# Mutating a minibinder against an invasion associated locus B family protein

The target is an invasion associated locus B family protein from Alphaproteobacteria.

Target sequence: MGKLKKYFKITHILFVLVFLIPEAYATTSVQPQLKSKFGDWSVFTHSAGDRNICYIASTPIKQDPKDKNWTPNFFISRIDKNYNQPSLNIGYKLKDGTSISVKILNSTFALTSNEVGTNAWLMTEDEEKKLIEAMKKGYQMIIKGTSEFGTNTTDHYSLKGVIRSLQELDSVCSIS

Starting binder sequence: MELTEEEEIAIAIQAMLEDLIYEAKKEERDDKNLTPEERRRIRNALRELFSFYQEVSNFLRRR

Computed backbone of the complex, before any changes:
Amino acid sequence: MGKLKKYFKITHILFVLVFLIPEAYATTSVQPQLKSKFGDWSVFTHSAGDRNICYIASTPIKQDPKDKNWTPNFFISRIDKNYNQPSLNIGYKLKDGTSISVKILNSTFALTSNEVGTNAWLMTEDEEKKLIEAMKKGYQMIIKGTSEFGTNTTDHYSLKGVIRSLQELDSVCSIS
Amino acid sequence: MELTEEEEIAIAIQAMLEDLIYEAKKEERDDKNLTPEERRRIRNALRELFSFYQEVSNFLRRR
Repeated sequence: MGKLKKYFKITHILFVLVFLIPEAYATTSVQPQLKSKFGDWSVFTHSAGDRNICYIASTPIKQDPKDKNWTPNFFISRIDKNYNQPSLNIGYKLKDGTSISVKILNSTFALTSNEVGTNAWLMTEDEEKKLIEAMKKGYQMIIKGTSEFGTNTTDHYSLKGVIRSLQELDSVCSIS
Repeated sequence: MELTEEEEIAIAIQAMLEDLIYEAKKEERDDKNLTPEERRRIRNALRELFSFYQEVSNFLRRR
């Protein structure tokens, strides 16, 4: 049973990829669209039938050190009406065994990176909710990490508009 | 304007990720017998899928 199920999934994936190669089949865009922007936070949505992708995103207003380049993004993704997932792409590969520090006012959170080392998140819904509540109460969010080459970075995010962006998700995302 | 091969592949990957995200959300919502460990695994998968979806979307947007 497991071998047949595995074989079927592999064959189906390969079949779909072959059909998606022709240019004519790939010309229709289904990517999320920038719906609105409030302050420093952008709202992205995409709906196709029953599928709904909704999230908000921001980038730093200030980064240190100035002599290095990286392009981080912070996201809050709508999973269902009662669950939002904050996540970070820090824009570089993290040094193994390190965590990312997020500070808002008097609250500090430690994000865990994935195996690739570029994305990070909190591992429990309770901590995710605490981070989002801190973001709603704060003005700036300070994110610090260490690259695989040992560079310590500091990213300053504005939280201006995050409340309005989250309210917009409630309004525009089709969640039954 | 014509899409590059990289853009066409990224669009295809993005569509597959949307399907996987939909199925993961549906599994978590509809399976009333999930253990806490199974629910945690689905939520971890959702974190990875959304992160990859957002990376692919940003690649397409920066083009």

All structures and mutation effects here are inferred from computer predictions, not measured.

## Trial 1: serine 51 to leucine

Q: Ser51, on the binder's second helix, rests against target Asn119. What happens if leucine takes its place?

A: The mutation is expected to hurt badly, and the starting design remains the current lead. No reliable binding pose emerges, perhaps because this spot has too little room for a branched hydrocarbon side chain.

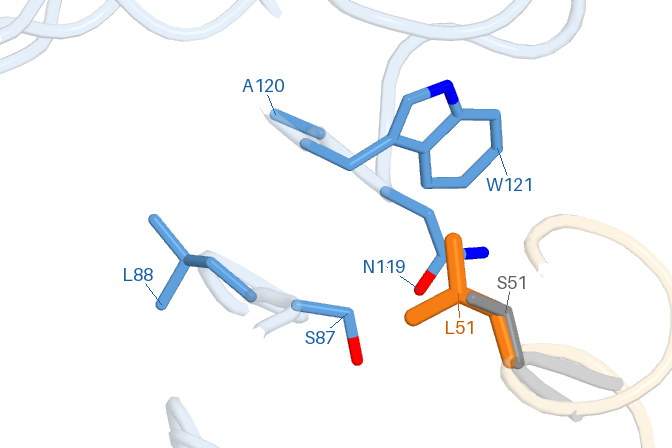
Serine 51 to leucine, overlaid on the earlier pose, with the old side chain gray, the new one orange, and target residues including Asn119 and Trp121 blue. Dashes in these pictures mark polar contacts in a single prediction; the description keeps to bonds found in a majority of the models.

## Trial 2: glutamate 28 to tryptophan

Q: Glu28, on the binder's first helix, only grazes target Ile79. How does a large aromatic ring fare here?

A: It is predicted to boost binding, and this design becomes the current lead. Trp28 lies against target Ile79, Tyr83 and Glu125 and hydrogen-bonds to Asp80. Binder Leu46 also reaches Ile79, while several binder arginines gain or lose polar contacts. Tryptophan probably suits this mixed surface because it combines a broad nonpolar face with a hydrogen-bond donor.

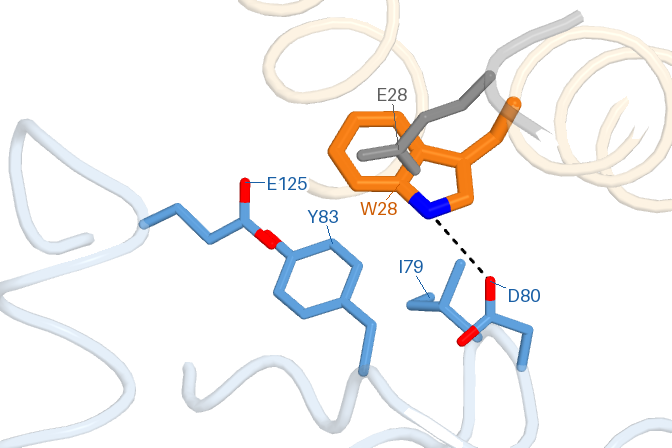
Glutamate 28 to tryptophan, with target Ile79, Asp80, Tyr83 and Glu125.

## Trial 3: aspartate 31 to glutamate, leucine 49 to lysine, arginine 61 to glutamine

Q: Binder loop residue Asp31 forms a salt bridge with target Lys3. On the second helix, Leu49 touches target Leu14, while Arg61 meets target Phe44 and hydrogen-bonds to the Pro32 backbone. What follows from changing all three?

A: The variant is far inferior by the score and is dropped. Its placement is too uncertain to read contacts. Adding charge at a nonpolar contact or shortening the arginine could be responsible.

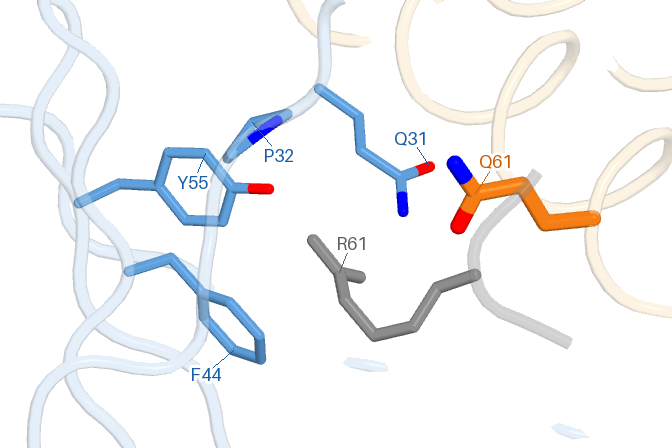
Arginine 61 to glutamine, overlaid on the earlier pose, with target Pro32 and Phe44.

## Trial 4: glutamate 8 to aspartate, glutamine 14 to asparagine, tyrosine 53 to leucine

Q: On the binder's first helix, Glu8 touches target Ala26 and Gln14 touches target Gln31. On the second, Tyr53 lies against target Pro32, Ile53 and Tyr55. What if each gets smaller?

A: The set is predicted to destabilize the complex greatly, so the current lead stays. Asp8 brushes target Tyr25, Asn14 meets target Val30, and Leu53 trades the tyrosine's partners for target His46. Binder Ser51 and Arg61 lose hydrogen bonds. Lost aromatic packing is a plausible cause, though no mutation is isolated.

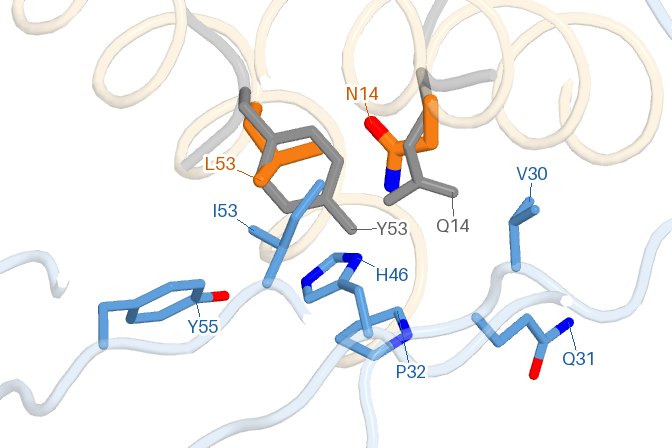
Tyrosine 53 to leucine and glutamine 14 to asparagine, with target Val30, Gln31, Pro32, His46, Ile53 and Tyr55.

## Trial 5: isoleucine 13 to arginine

Q: Ile13, on the binder's first helix, contacts target Ile21. Does a charged replacement matter?

A: Predicted binding is about the same, and the mutation is not kept. Arg13 still touches Ile21, presumably using its hydrocarbon stem much as isoleucine uses its side chain.

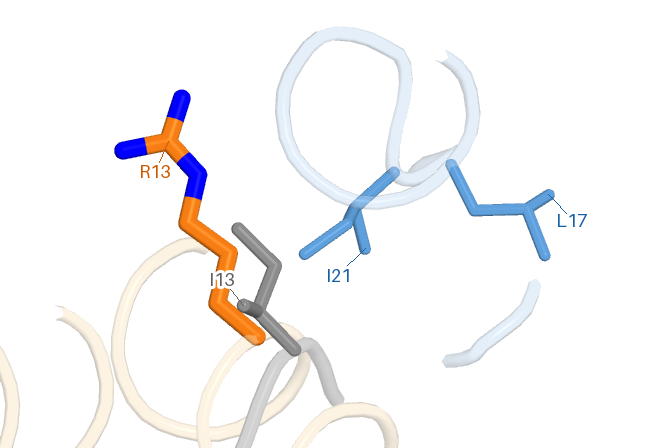
Isoleucine 13 to arginine, with target Leu17 and Ile21.

## Trial 6: leucine 3 to alanine, arginine 47 to tyrosine

Q: Binder loop residue Leu3 has no consistent partner. Arg47, on the second helix, leans on target Trp121 and makes backbone hydrogen bonds with it and target Gln85. How do alanine and tyrosine compare?

A: They are predicted to diminish binding sharply and are discarded. With no dependable pose, the cause is uncertain, but a rigid ring may fit poorly where flexible arginine lies.

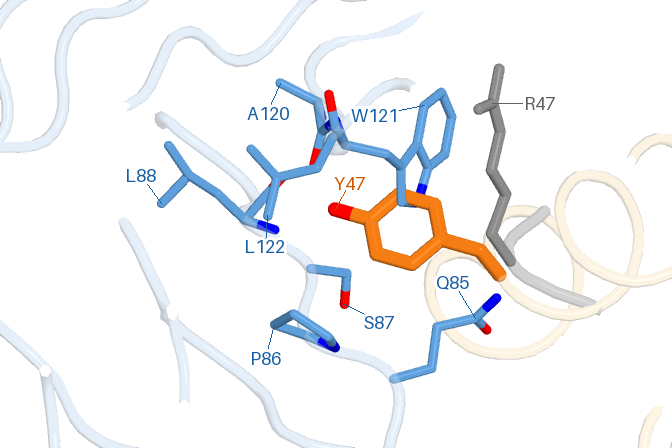
Arginine 47 to tyrosine, overlaid on the earlier pose, with target Gln85 and Trp121.

## Trial 7: leucine 3 to phenylalanine, glutamate 38 to glycine

Q: Binder Leu3 lacks a lasting target contact, and Glu38, on the second helix, just brushes target Lys3. What do these mutations do?

A: The pair is expected to hurt and is left behind. Neither new residue holds a target contact, so the interface offers little explanation. Glycine's flexibility may weaken the helix.

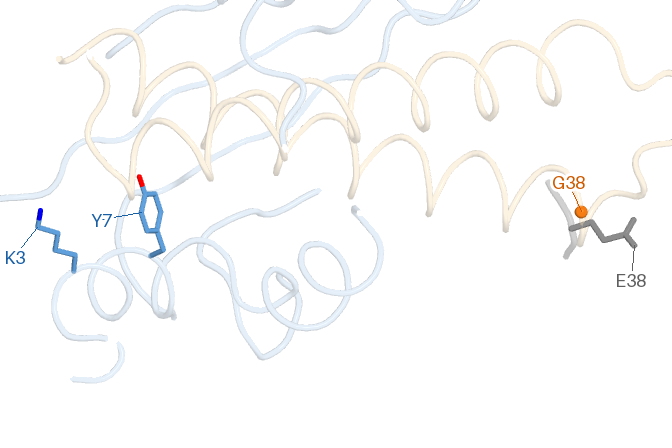
Glutamate 38 to glycine, with target Lys3 and Tyr7.

## Trial 8: glutamate 8 to isoleucine, glutamine 54 to histidine

Q: Binder Glu8 touches target Ala26. Gln54, on the second helix, sits against target Tyr55 and Phe75 and hydrogen-bonds to Ser77. What comes of replacing both?

A: Superior by the score, this design becomes the current lead. Ile8 meets target Ile21, and His54 keeps the glutamine's contacts. Binder Arg61 gains a hydrogen bond to target Tyr55, although binder Tyr53 loses its contact there and binder Glu55 loses its bond to target Asn89. The benefit could come from isoleucine's nonpolar contact, histidine's ring among aromatic neighbors, or both.

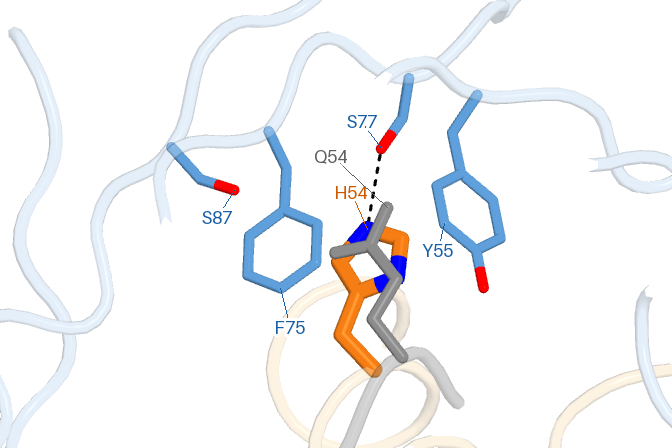
Glutamine 54 to histidine, with target Tyr55, Phe75 and Ser77.

## Trial 9: glutamine 14 to leucine

Q: Binder Gln14 now skims target Val30, Gln31 and Pro32. What does a nonpolar side chain do here?

A: Little change is expected, and the current lead stands. Leu14 settles against target Gln31 and binder Glu18 against target Ile53, but binder Arg61 loses its bond to target Tyr55. The gains and loss may cancel.

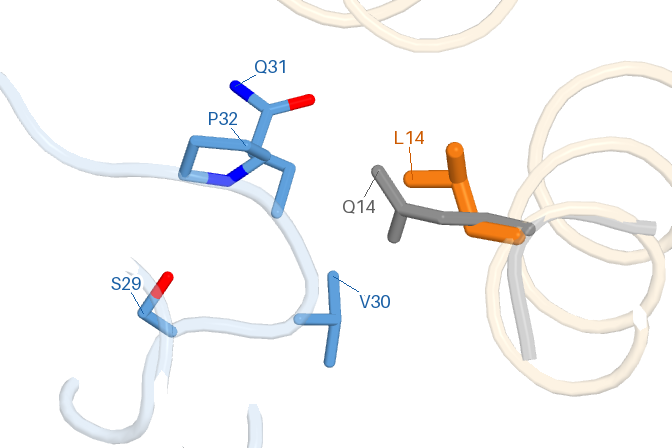
Glutamine 14 to leucine, with target Val30, Gln31 and Pro32.

## Trial 10: isoleucine 21 to methionine, tryptophan 28 to asparagine

Q: On the binder's first helix, Ile21 touches target Ile53, while Trp28 contacts target Ile79, Asp80, Tyr83 and Glu125. How does the complex respond to these replacements?

A: Severe destabilization is predicted, and neither is kept. The binder cannot be placed reliably. Asparagine is probably too small to cover the tryptophan's patch, though methionine may contribute.

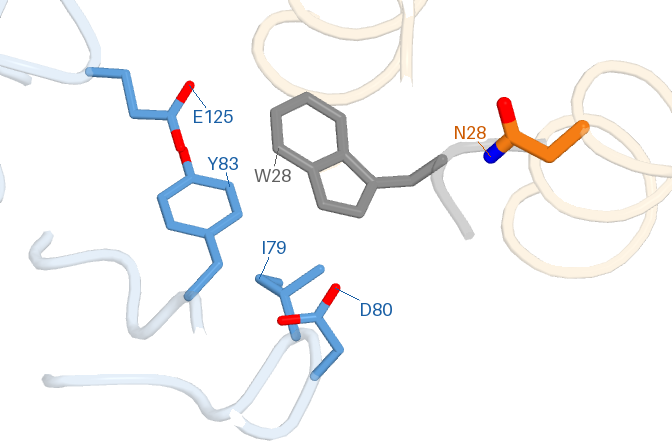
Tryptophan 28 to asparagine, overlaid on the earlier pose, with target Ile79, Asp80, Tyr83 and Glu125.

## Trial 11: leucine 46 to aspartate, arginine 47 to lysine

Q: On the binder's second helix, Leu46 touches target Ile79, and Arg47 engages target Gln85 and Trp121. What if they become aspartate and lysine?

A: This is expected to hurt greatly, leaving the current lead in place. The binder shifts: Lys47 still engages Gln85 and Trp121, but Asp46 hardly reaches Ile79, and binder Trp28 loses target Ile79, Asp80 and Tyr83. A carboxylate beside nonpolar Ile79 is a likely problem, although lysine's effect cannot be separated.

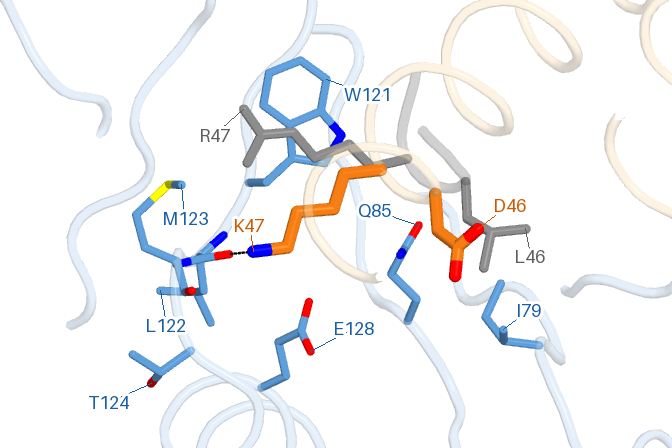
Leucine 46 to aspartate and arginine 47 to lysine, with target Ile79, Gln85 and Trp121.

## Trial 12: glutamate 55 to asparagine, serine 57 to threonine

Q: Further along that binder helix, Glu55 hydrogen-bonds to target Asn119 and Ser57 touches target Pro32. How do other polar residues fare?

A: They are about level by the score and are not adopted. Asn55 bonds to target Asn89 and Asn119, and Thr57 still meets Pro32. Binder Arg43 loses its links to target Leu122 and Glu128, possibly offsetting the added bond.

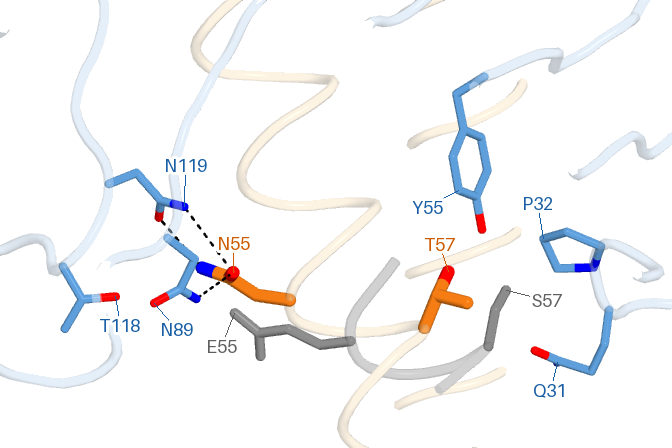
Glutamate 55 to asparagine and serine 57 to threonine, with target Pro32, Asn89 and Asn119.

## Trial 13: isoleucine 11 to arginine

Q: Ile11, on the binder's first helix, lightly touches target Tyr25. What does a longer, charged side chain change?

A: Predicted binding hardly moves, so isoleucine stays. Arg11 only grazes target Tyr25, Ala26 and Ser29, suggesting that neither side chain contributes much.

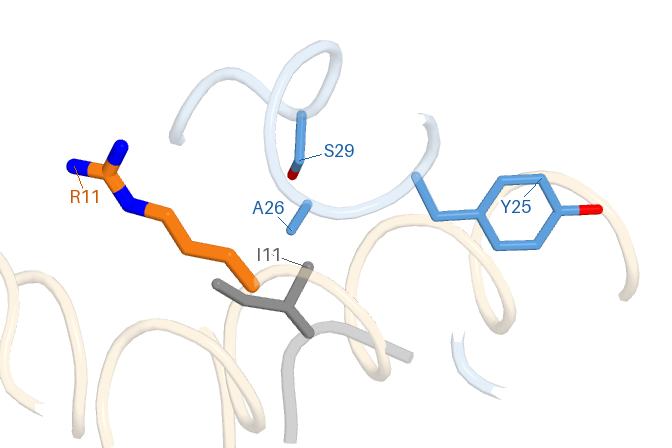
Isoleucine 11 to arginine, with target Tyr25, Ala26 and Ser29.

## Trial 14: arginine 47 to tryptophan, glutamate 55 to leucine

Q: Binder Arg47 engages target Gln85 and Trp121, and binder Glu55 bonds to target Asn119. What happens when both turn hydrophobic?

A: Binding is predicted to diminish steeply, and the variant is set aside. In a shifted pose, Trp47 meets target Ser87 and Trp121, Leu55 has no stable partner, and binder Glu48 and Ser51 lose contacts around target Asn119 and Trp121. The bulky ring may displace the helix, and leucine's side chain cannot hydrogen-bond.

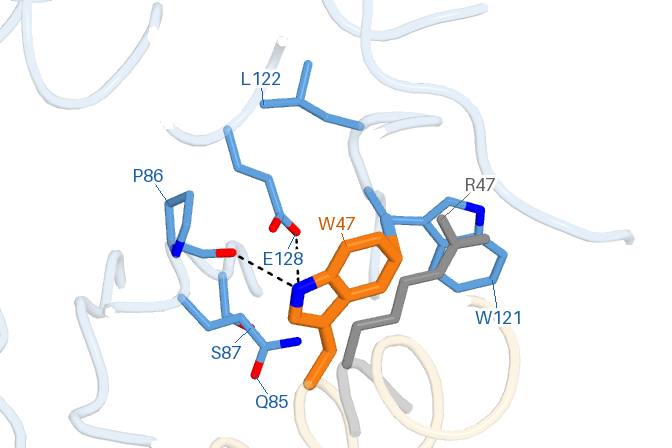
Arginine 47 to tryptophan, with target Gln85, Ser87 and Trp121.

## Trial 15: tyrosine 22 to phenylalanine, arginine 61 to lysine

Q: Tyr22, on the binder's first helix, rests on target Asp50 and Arg51. Binder Arg61 touches target Phe44 and bonds to Tyr55. How do their close chemical relatives compare?

A: The pair is expected neither to help nor to hurt and is not retained. Phe22 keeps the same partners, so the hydroxyl seems dispensable. Lys61 merely brushes target Gln31 and Phe44, suggesting the arginine's bond is not essential.

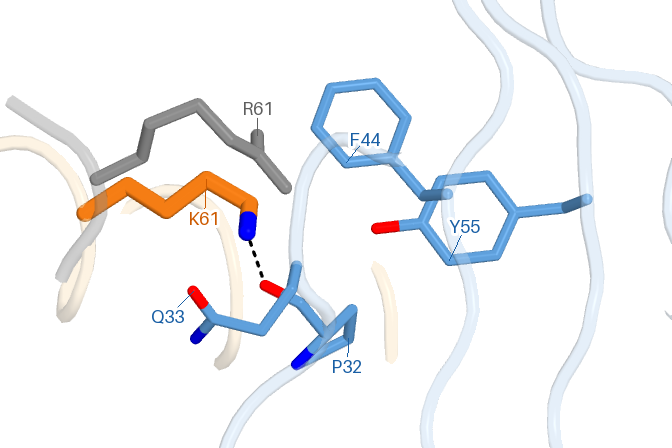
Arginine 61 to lysine, with target Phe44 and Tyr55.

## Trial 16: glutamate 18 to phenylalanine, aspartate 30 to asparagine, phenylalanine 50 to tryptophan

Q: On the binder's first helix, Glu18 hydrogen-bonds to target His46, and Asp30 has no regular partner. On the second, Phe50 contacts target Ile53, Ser77 and Ile79. What is the combined effect of these mutations?

A: They are predicted to stabilize the complex, and the variant becomes the current lead. Phe18 spreads across target His46, Ser47, Ala48, Arg51, Asn52 and Ile53. Trp50 meets target Ile53, Tyr55 and Ser77, while Asn30 stays unengaged. Binder Gln14 and Tyr53 gain contacts with target His46, though binder Tyr22, Lys25 and Tyr53 give up others. Broader aromatic coverage of the target's strands is the likely reason, but no single mutation can be credited.

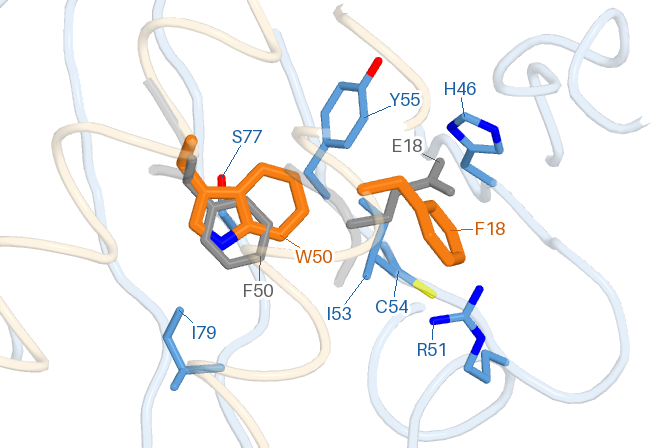
Glutamate 18 to phenylalanine and phenylalanine 50 to tryptophan, with target His46, Arg51, Ile53, Tyr55 and Ser77.

## The resulting design and what the target wants

The best design carries the mutations of trials 2, 8 and 16 and is far superior to the start by the score.

Final binder sequence: MELTEEEIIAIAIQAMLFDLIYEAKKEWRNDKNLTPEERRRIRNALRELWSFYHEVSNFLRRR

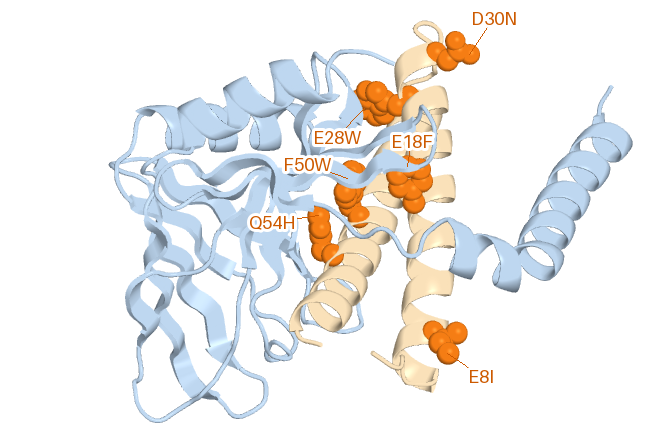
The final complex, with the target pale blue, the binder pale orange, and side chains that differ from the start as orange spheres.

The predictions favor binder rings along the target's strands. The clearest case is Trp28, which covers target Ile79 and Tyr83 and bonds to Asp80. With support only from combined mutations, they also favor binder Phe18, Trp50 and Tyr53 around target Ile53, a hydrogen-bonding ring at position 54 beside target Phe75 and Ser77, and nonpolar side chains at binder positions 8 and 46.

Near target Asn119 and Trp121, the predicted preference is polar: a small serine at binder position 51, probably arginine at 47, and a hydrogen-bonding side chain at 55. Binder positions 11, 13, 14, 22, 57 and 61 tolerate some substitution.

The predictions argue against leucine at binder position 51. Less directly, they disfavor aromatic rings at 47, charge at 46 or 49, smaller side chains at 28 or 53, and glycine within the helix at 38.